Side-chain swaps in a nanobody designed against a DUF4265 protein

The site on the DUF4265 domain-containing protein from Cytophagales posed a problem of mixed chemistry: a binder had to cover aliphatic and aromatic side chains while accommodating the charges and backbone polar groups among them. All structures and changes in binding described here were computed, not measured.

Target sequence: MHKSRQESLSDSYTKVYFHFFNTVLDEDYTESLWAQVVNAEEGKYRLDNIPFFVKSYALADIVYAQLQNEELVVQGLVAESGNSTLQIIFFKEKLIHQVQNKLESMGCDWEGSHLPDYFSVNIPKQLVYKPIERYLQELEKQEVLSYREACLAHGSS

Starting nanobody sequence: EVQLVESGGGLVQPGGSLTLSCAASGFTFKVYDFAWYRQAPGKKRELVAGVMFDGITSYMDSVKGRFTISRDNAKNSVYLQMNSLRAEDTAVYYCAALSIYEEEEEDMYWGQGTLVTVSS

The predicted pose of the binder on its target:
Amino acid sequence: MHKSRQESLSDSYTKVYFHFFNTVLDEDYTESLWAQVVNAEEGKYRLDNIPFFVKSYALADIVYAQLQNEELVVQGLVAESGNSTLQIIFFKEKLIHQVQNKLESMGCDWEGSHLPDYFSVNIPKQLVYKPIERYLQELEKQEVLSYREACLAHGSS
Amino acid sequence: EVQLVESGGGLVQPGGSLTLSCAASGFTFKVYDFAWYRQAPGKKRELVAGVMFDGITSYMDSVKGRFTISRDNAKNSVYLQMNSLRAEDTAVYYCAALSIYEEEEEDMYWGQGTLVTVSS
């Protein structure tokens, strides 16, 4: 008859904004991400970018956001996607494409930025993280890159 | 083993210029954000300028247009070019650093400071 989880999903996309504090600069910072509108009346949006700087969020997470000064500002997490987010800075630029290709072959997604040696990586929830972790740890030991587990939904279980 | 060593302070007349340098060692420079703070006698330490690992800079209002912060990853050094100096710029200037993997003030590293005196 009815019910429709699909009526709460939309083809509409909007920007949502994360505010976070940078301790060195003693200032608030903002990162915007594209998000699919899940239910605008309830303030629910599904992230459609891999976060570059913000921590504790992942691609396809559903977030709660409220309009503040013409920006949809994220207030918190509604539902975890189960995906994880890594944020990687490369020290050896010649190896960037090789590493990106390897991560893709393992099933990860990545997004570039205007910073040529800084990338965000999505680890889909269906993947086993340990092989990816071992690969990156070896590269970190070799001083090819440095990475952080900005949102780790995998390794805790 | 983490060290931040400031240099370039000194006595300068109003309207003059100075370049401060901060040489960093003991960590991977590229993954740190840096800032210059200053503290005048009897006053709170205040942020003067900052530069993130990605090159984004920030300045306090009173120094905008007069001071320029920069970083040189190849030399593991941070610079503060100070132009059109005023008496109120007299202070001890400190270099500060925080890893992009840390968020807490107690994890910041600080140099010993370099004195800038702007006086006729």

Residues are numbered sequentially along each chain, without an antibody numbering scheme. Each mutant was made from the baseline, the best design so far, and compared with it. Swaps were carried forward only where stated.

The first mutant changed tyrosine 101 to alanine and glutamate 105 to isoleucine, both in CDR3, and its predicted effect on binding was unfavorable. Tyr101 had lain against target Ser146, Tyr147 and Arg148 and hydrogen-bonded to the serine, whereas Glu105 only grazed target Thr23. The mutant could not be placed reliably, so loss of the ring's packing was only a plausible cause.

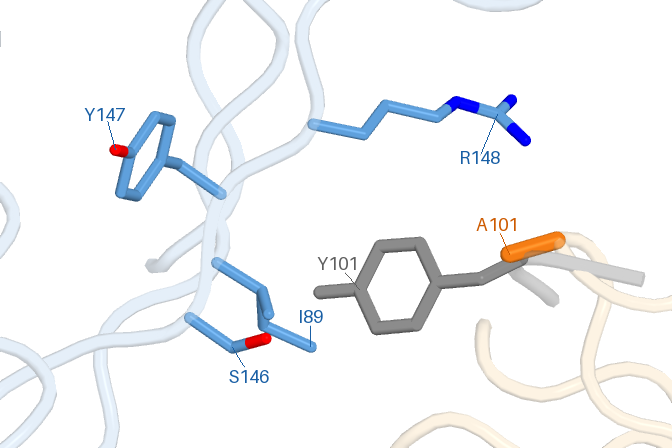
Tyrosine 101 to alanine, laid onto the earlier pose, with the old side chain gray, the new one orange, and target Ile89, Ser146, Tyr147 and Arg148 blue. These views use one predicted model apiece and draw its polar contacts as dashes; the discussion ignores those that don't recur across predictions.

Between the baseline and a mutant changing aspartate 33 to tryptophan and glutamate 103 to tyrosine, the better predicted binder was the baseline. Asp33 in CDR1 had hydrogen-bonded to target Asn22, and Glu103 in CDR3 had formed a salt bridge with target Lys55. No dependable pose emerged, but a neutral tyrosine could not have preserved that charge pair.

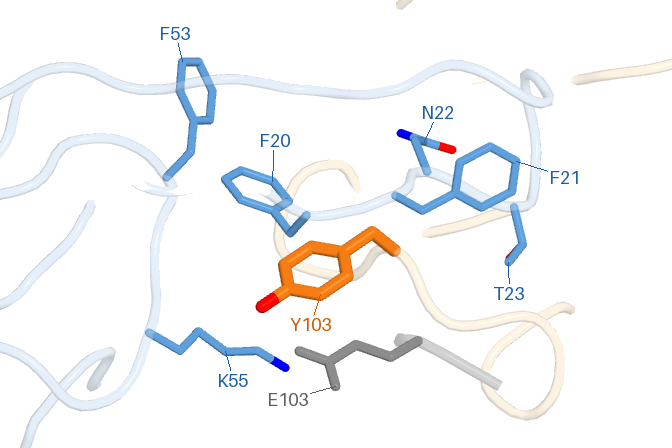
Glutamate 103 to tyrosine, with target Asn22, Thr23, Phe53 and Lys55.

The computed consequence of changing methionine 52 to leucine and tyrosine 101 to phenylalanine was strengthened binding. Leu52 in CDR2 kept the contacts with target Leu25 and Tyr29. Phe101 gave up the hydrogen bond to target Ser146 but extended its packing to Gln87 and Ile89. Binder Asp33, Tyr37 and Ile100 also lost hydrogen bonds, while Leu47 and Ile100 gained packing, suggesting that closer fit outweighed the polar losses. Both swaps entered the baseline.

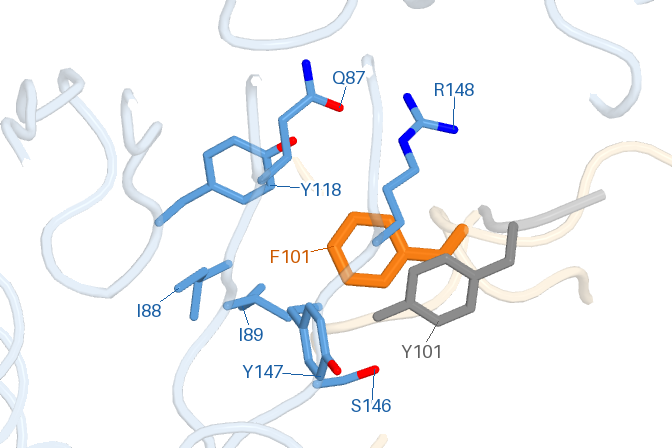
Tyrosine 101 to phenylalanine, with target Gln87, Ile89, Ser146, Tyr147 and Arg148.

CDR2 was next changed by swapping phenylalanine 53 to isoleucine and aspartate 54 to tyrosine, and predicted binding was impaired. The binder's Phe53 had occupied a hydrophobic patch of target Phe53, Ile89, Leu115 and Tyr118, of which isoleucine reached only Leu115. Tyr54 kept its predecessor's contact with Leu115 and added target Phe53, apparently without compensating.

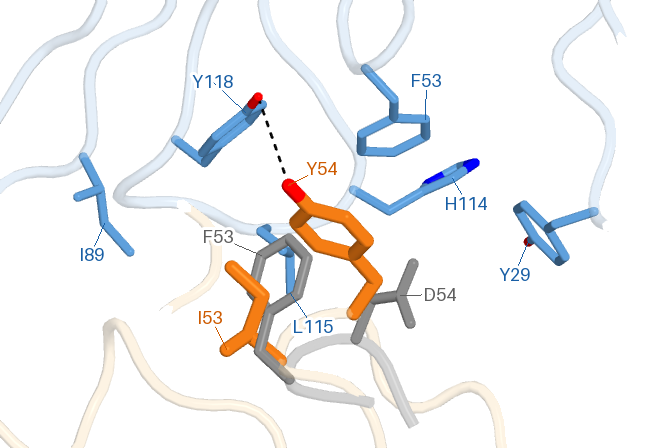
Phenylalanine 53 to isoleucine and aspartate 54 to tyrosine, with target Phe53, Ile89, Leu115 and Tyr118.

The modelled effect on binding of phenylalanine 53 to tyrosine with glutamate 105 to aspartate was strongly negative. A hydroxyl might have been costly to bury in the hydrophobic patch in this baseline, and Glu105 had made little contact. Without a trustworthy pose, the cause remained uncertain.

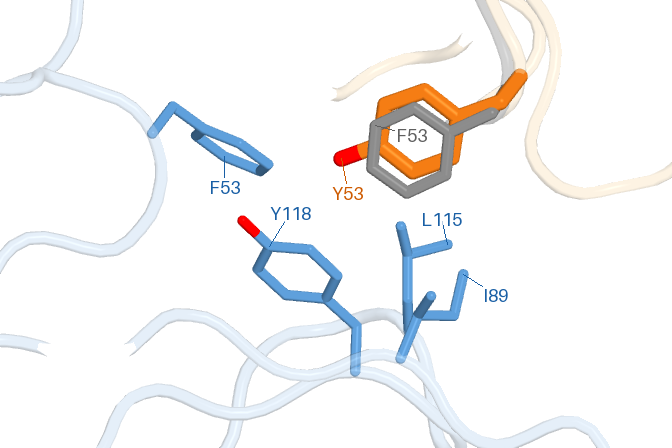
Phenylalanine 53 to tyrosine, with target Phe53, Ile89, Leu115 and Tyr118.

With leucine 52 to methionine and phenylalanine 53 to leucine in place, predicted binding fell. Met52 still met target Leu25 and Tyr29, but Leu53 retained only Leu115 from the patch, and binder Ile100 left target Ile89. The return of binder Asp33's hydrogen bond to target Asn22 seemed insufficient to offset this.

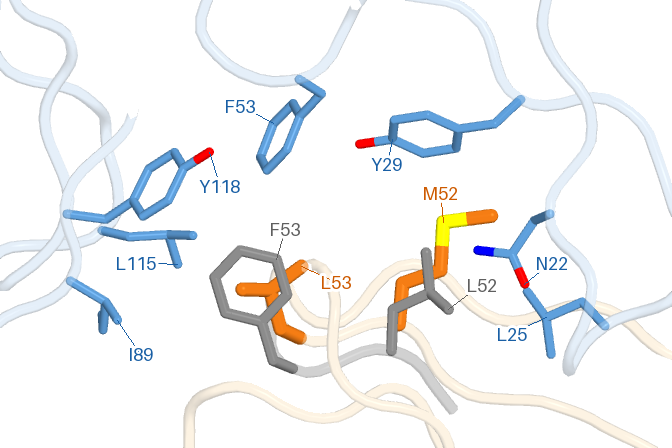
Leucine 52 to methionine and phenylalanine 53 to leucine, with target Leu25, Tyr29, Ile89 and Leu115.

For leucine 52 to phenylalanine with aspartate 54 to methionine, the binding prediction was highly unfavorable. Leu52 had rested on target Leu25 and Tyr29, and Asp54 on target Leu115. The larger replacements may have crowded CDR2, although no reliable structure was available to show it.

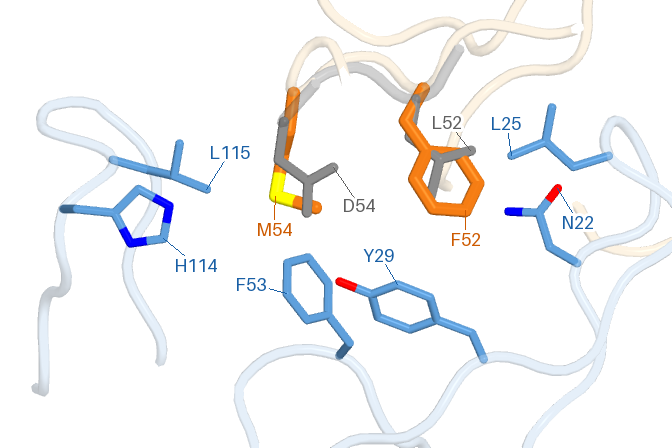
Leucine 52 to phenylalanine and aspartate 54 to methionine, with target Leu25, Tyr29 and Leu115.

Between the baseline and a mutant changing valine 31 to glycine and phenylalanine 53 to leucine, the better predicted binder was the mutant, by far. Val31 in CDR1 had contacted target Ile89 and Phe91. Gly31 merely brushed Phe91, and Leu53 largely withdrew from the hydrophobic patch, while binder Phe101 gained target Ile88. These contacts did not explain so large a gain. Glycine may have let the loops settle differently, but neither swap was tested alone. Both were carried forward.

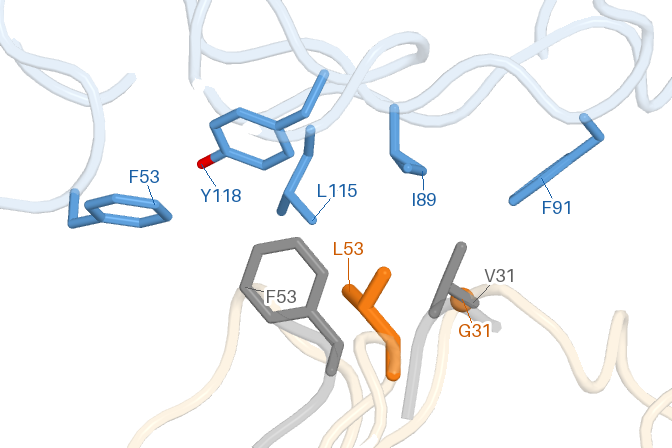
Valine 31 to glycine and phenylalanine 53 to leucine, with target Phe53, Ile89, Phe91 and Leu115.

The expected consequence of leucine 98 to phenylalanine and glutamate 103 to arginine, both in CDR3, was greatly weakened binding. Position 98 stayed on target Val24. Glu103 had paired with target Lys55 and Arg148, whereas arginine turned to target Glu140 and the backbone of Tyr147. Binder Phe101 also lost its backbone hydrogen bond to Arg148. The charge reversal probably suited this basic region poorly.

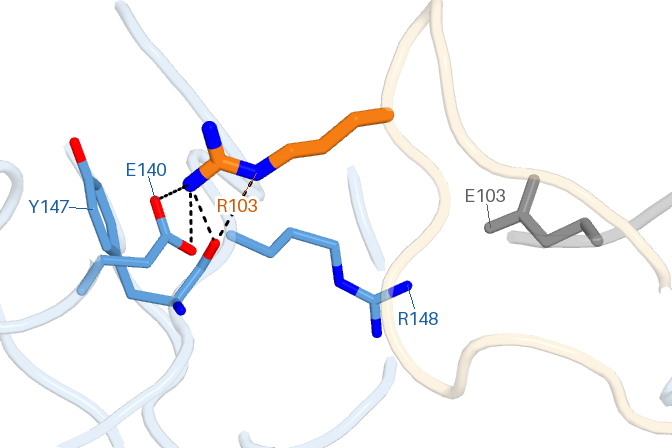
Glutamate 103 to arginine, with the old binder laid onto the new pose, beside target Glu140, Tyr147 and Arg148.

The binder was then changed by swapping lysine 30 to arginine and leucine 53 to tyrosine, with essentially no net effect on predicted binding. In CDR1, Arg30 lost lysine's salt bridge to target Asp117 and hydrogen-bonded to the backbone of target Phe91 instead of Phe90. Tyr53 reached target Ile89, perhaps balancing the loss. Tyrosine was thus tolerated at 53 in this setting, but the baseline stood.

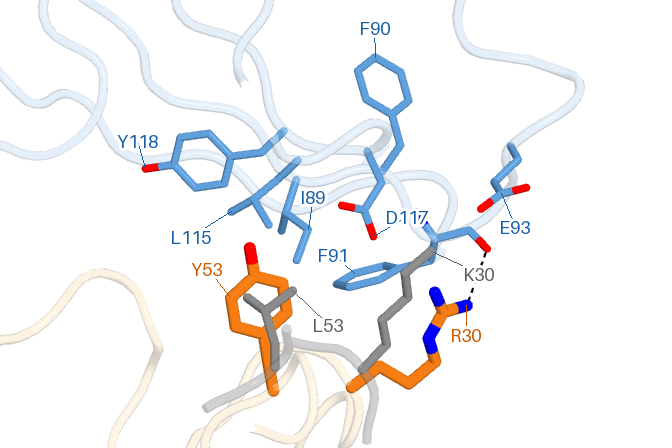
Lysine 30 to arginine and leucine 53 to tyrosine, with target Ile89, Phe90, Phe91 and Asp117.

The computed effect on binding of leucine 53 to lysine with phenylalanine 101 to tyrosine was sharply negative. Phe101 had nestled among target Gln87, Ile88, Ile89, Tyr118 and Ser146 through Arg148, while Leu53 skimmed target Leu115. Adding a hydroxyl and a charge near nonpolar surfaces may have carried a desolvation cost, though the pose was unresolved.

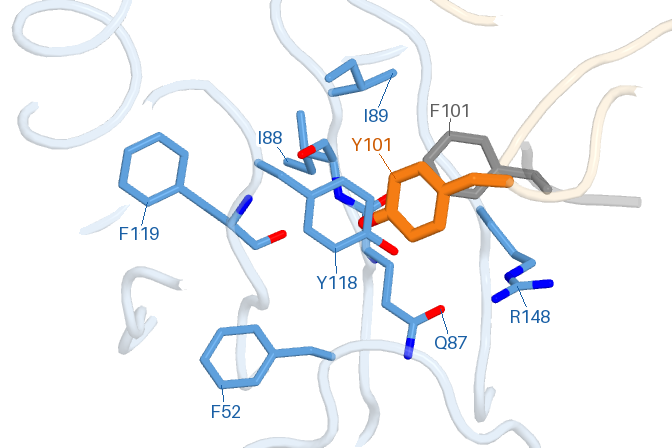
Phenylalanine 101 to tyrosine, laid onto the earlier pose, with target Gln87, Ile88, Ile89, Tyr118 and Arg148.

With serine 58 to glutamate and leucine 98 to tyrosine in place, modelled binding fell steeply. Ser58 in CDR2 had hydrogen-bonded to the backbone of target Leu25. Glu58 instead sat against target Glu27, where like charges presumably repelled. Tyr98 remained on target Val24, and binder Lys30 lost its hydrogen bond to target Phe90.

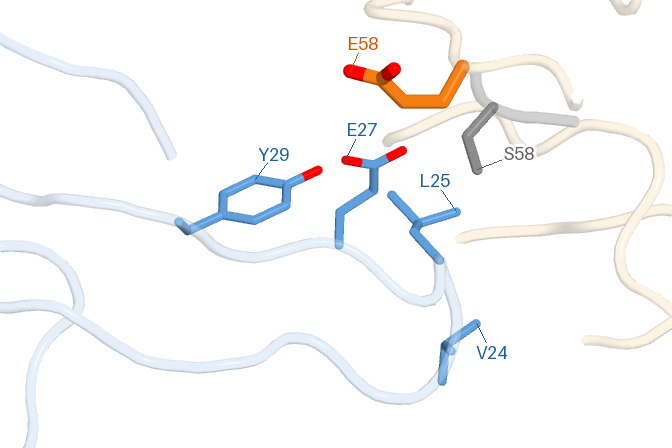
Serine 58 to glutamate, with target Val24, Leu25, Glu27 and Tyr29.

For aspartate 33 to asparagine with methionine 108 to alanine, the binding prediction was unfavorable. Asn33 stayed on target Val24, but Ala108 in CDR3 lost methionine's light touch on target Thr23 and Val24. The salt bridge from binder Glu103 to target Lys55 also disappeared, so the cost may have been partly indirect.

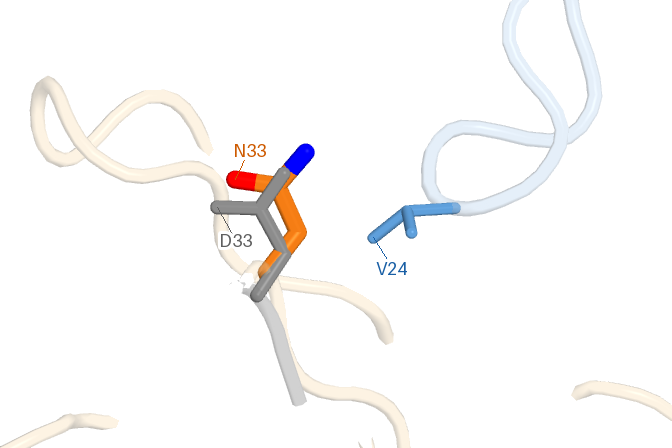
Aspartate 33 to asparagine, with target Val24.

Between the baseline and a mutant changing aspartate 33 to tryptophan and glycine 50 to tryptophan, the baseline was predicted to bind far better. Trp33 moved from target Val24 to Leu25 and Tyr29. Trp50 in CDR2 met those two residues and Glu27, where glycine had made scant contact. Binder Lys30, Leu47 and Leu52 each lost an existing interaction, suggesting that the bulky rings shifted the interface despite adding contacts.

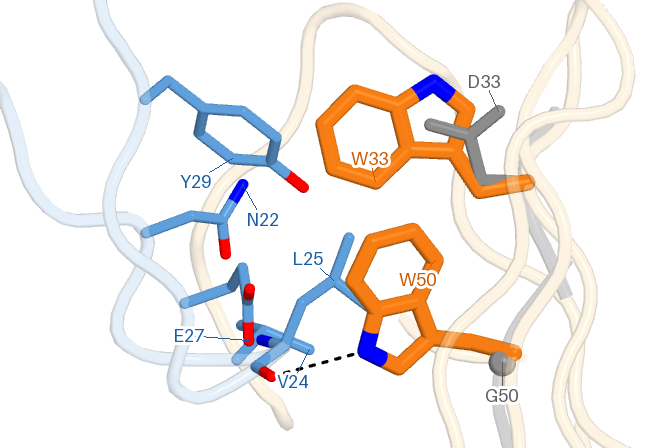
Aspartate 33 to tryptophan and glycine 50 to tryptophan, with target Val24, Leu25, Glu27 and Tyr29.

The predicted consequence of leucine 53 to phenylalanine with serine 58 to glycine was strengthened binding. The restored ring again spanned target Phe53, Ile89, Leu115 and Tyr118, while Gly58 gave up serine's hydrogen bond and most of its contact with target Leu25. Refilling the patch may have helped, as may glycine's flexibility. This mutant became the baseline.

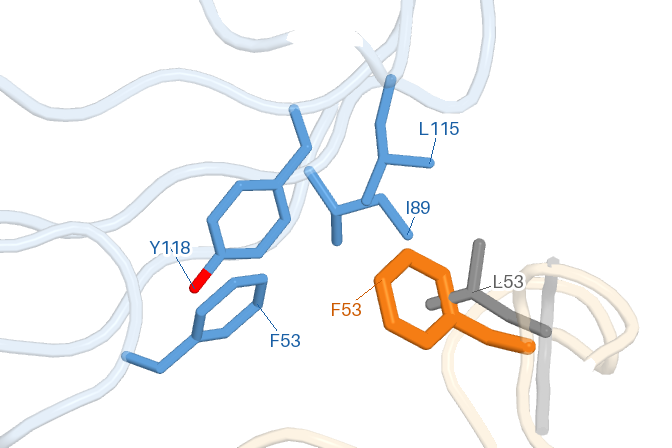
Leucine 53 to phenylalanine, with target Phe53, Ile89, Leu115 and Tyr118.

Changing phenylalanine 53 to leucine and threonine 57 to aspartate had little net effect on computed binding. Leu53 only grazed target Ile89 and Leu115, and position 57 in CDR2 remained at the fringe of target Leu25. The contacts did not explain why losing the ring cost so little. The baseline was retained.

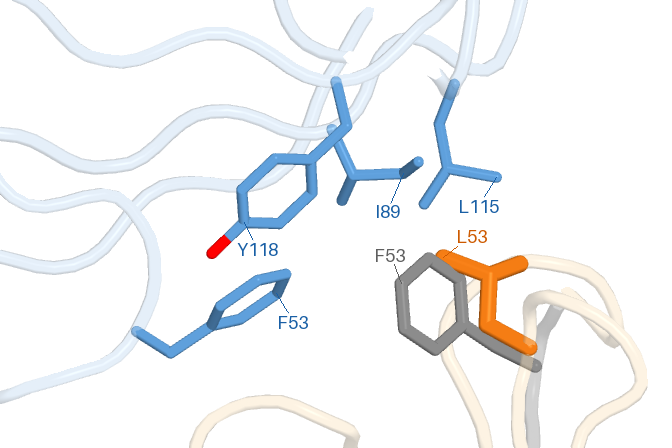
Phenylalanine 53 to leucine, with target Phe53, Ile89, Leu115 and Tyr118.

The best design overall combined valine 31 to glycine, methionine 52 to leucine, serine 58 to glycine and tyrosine 101 to phenylalanine. It was predicted to bind far better than the start, and its interface was modelled with confidence.

Final sequence: EVQLVESGGGLVQPGGSLTLSCAASGFTFKGYDFAWYRQAPGKKRELVAGVLFDGITGYMDSVKGRFTISRDNAKNSVYLQMNSLRAEDTAVYYCAALSIFEEEEEDMYWGQGTLVTVSS

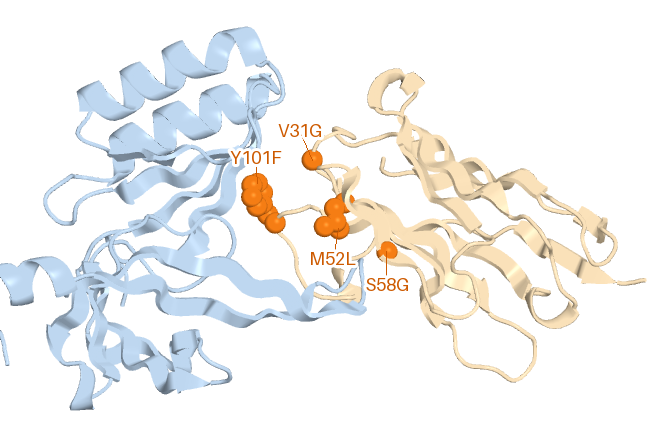
The whole final complex, with the target pale blue, the binder pale orange and side chains that differ from the start as orange spheres.

The predictions favored a binder with a nonpolar center: Phe101 against the target strands bearing Ile89 and Tyr147, Ile100 on target Ile89 and Tyr118, and Leu47, Leu52 and Leu98 around target Val24 and Leu25. Phenylalanine at binder position 53 covered its patch most fully, although leucine and tyrosine were tolerated in some combinations. Complementary charges completed the interface, with binder Lys30 facing target Asp117 and binder Glu103 facing target Lys55 and Arg148. Glycine was compatible with binder positions 31 and 58.

Because swaps came in pairs, the warnings were less specific. The predictions disfavored mutants that removed or hydroxylated the ring at binder position 101, lost the acid at 103, placed an acid at 58 beside target Glu27, or introduced bulky aromatics at 33, 50, 52 or 98.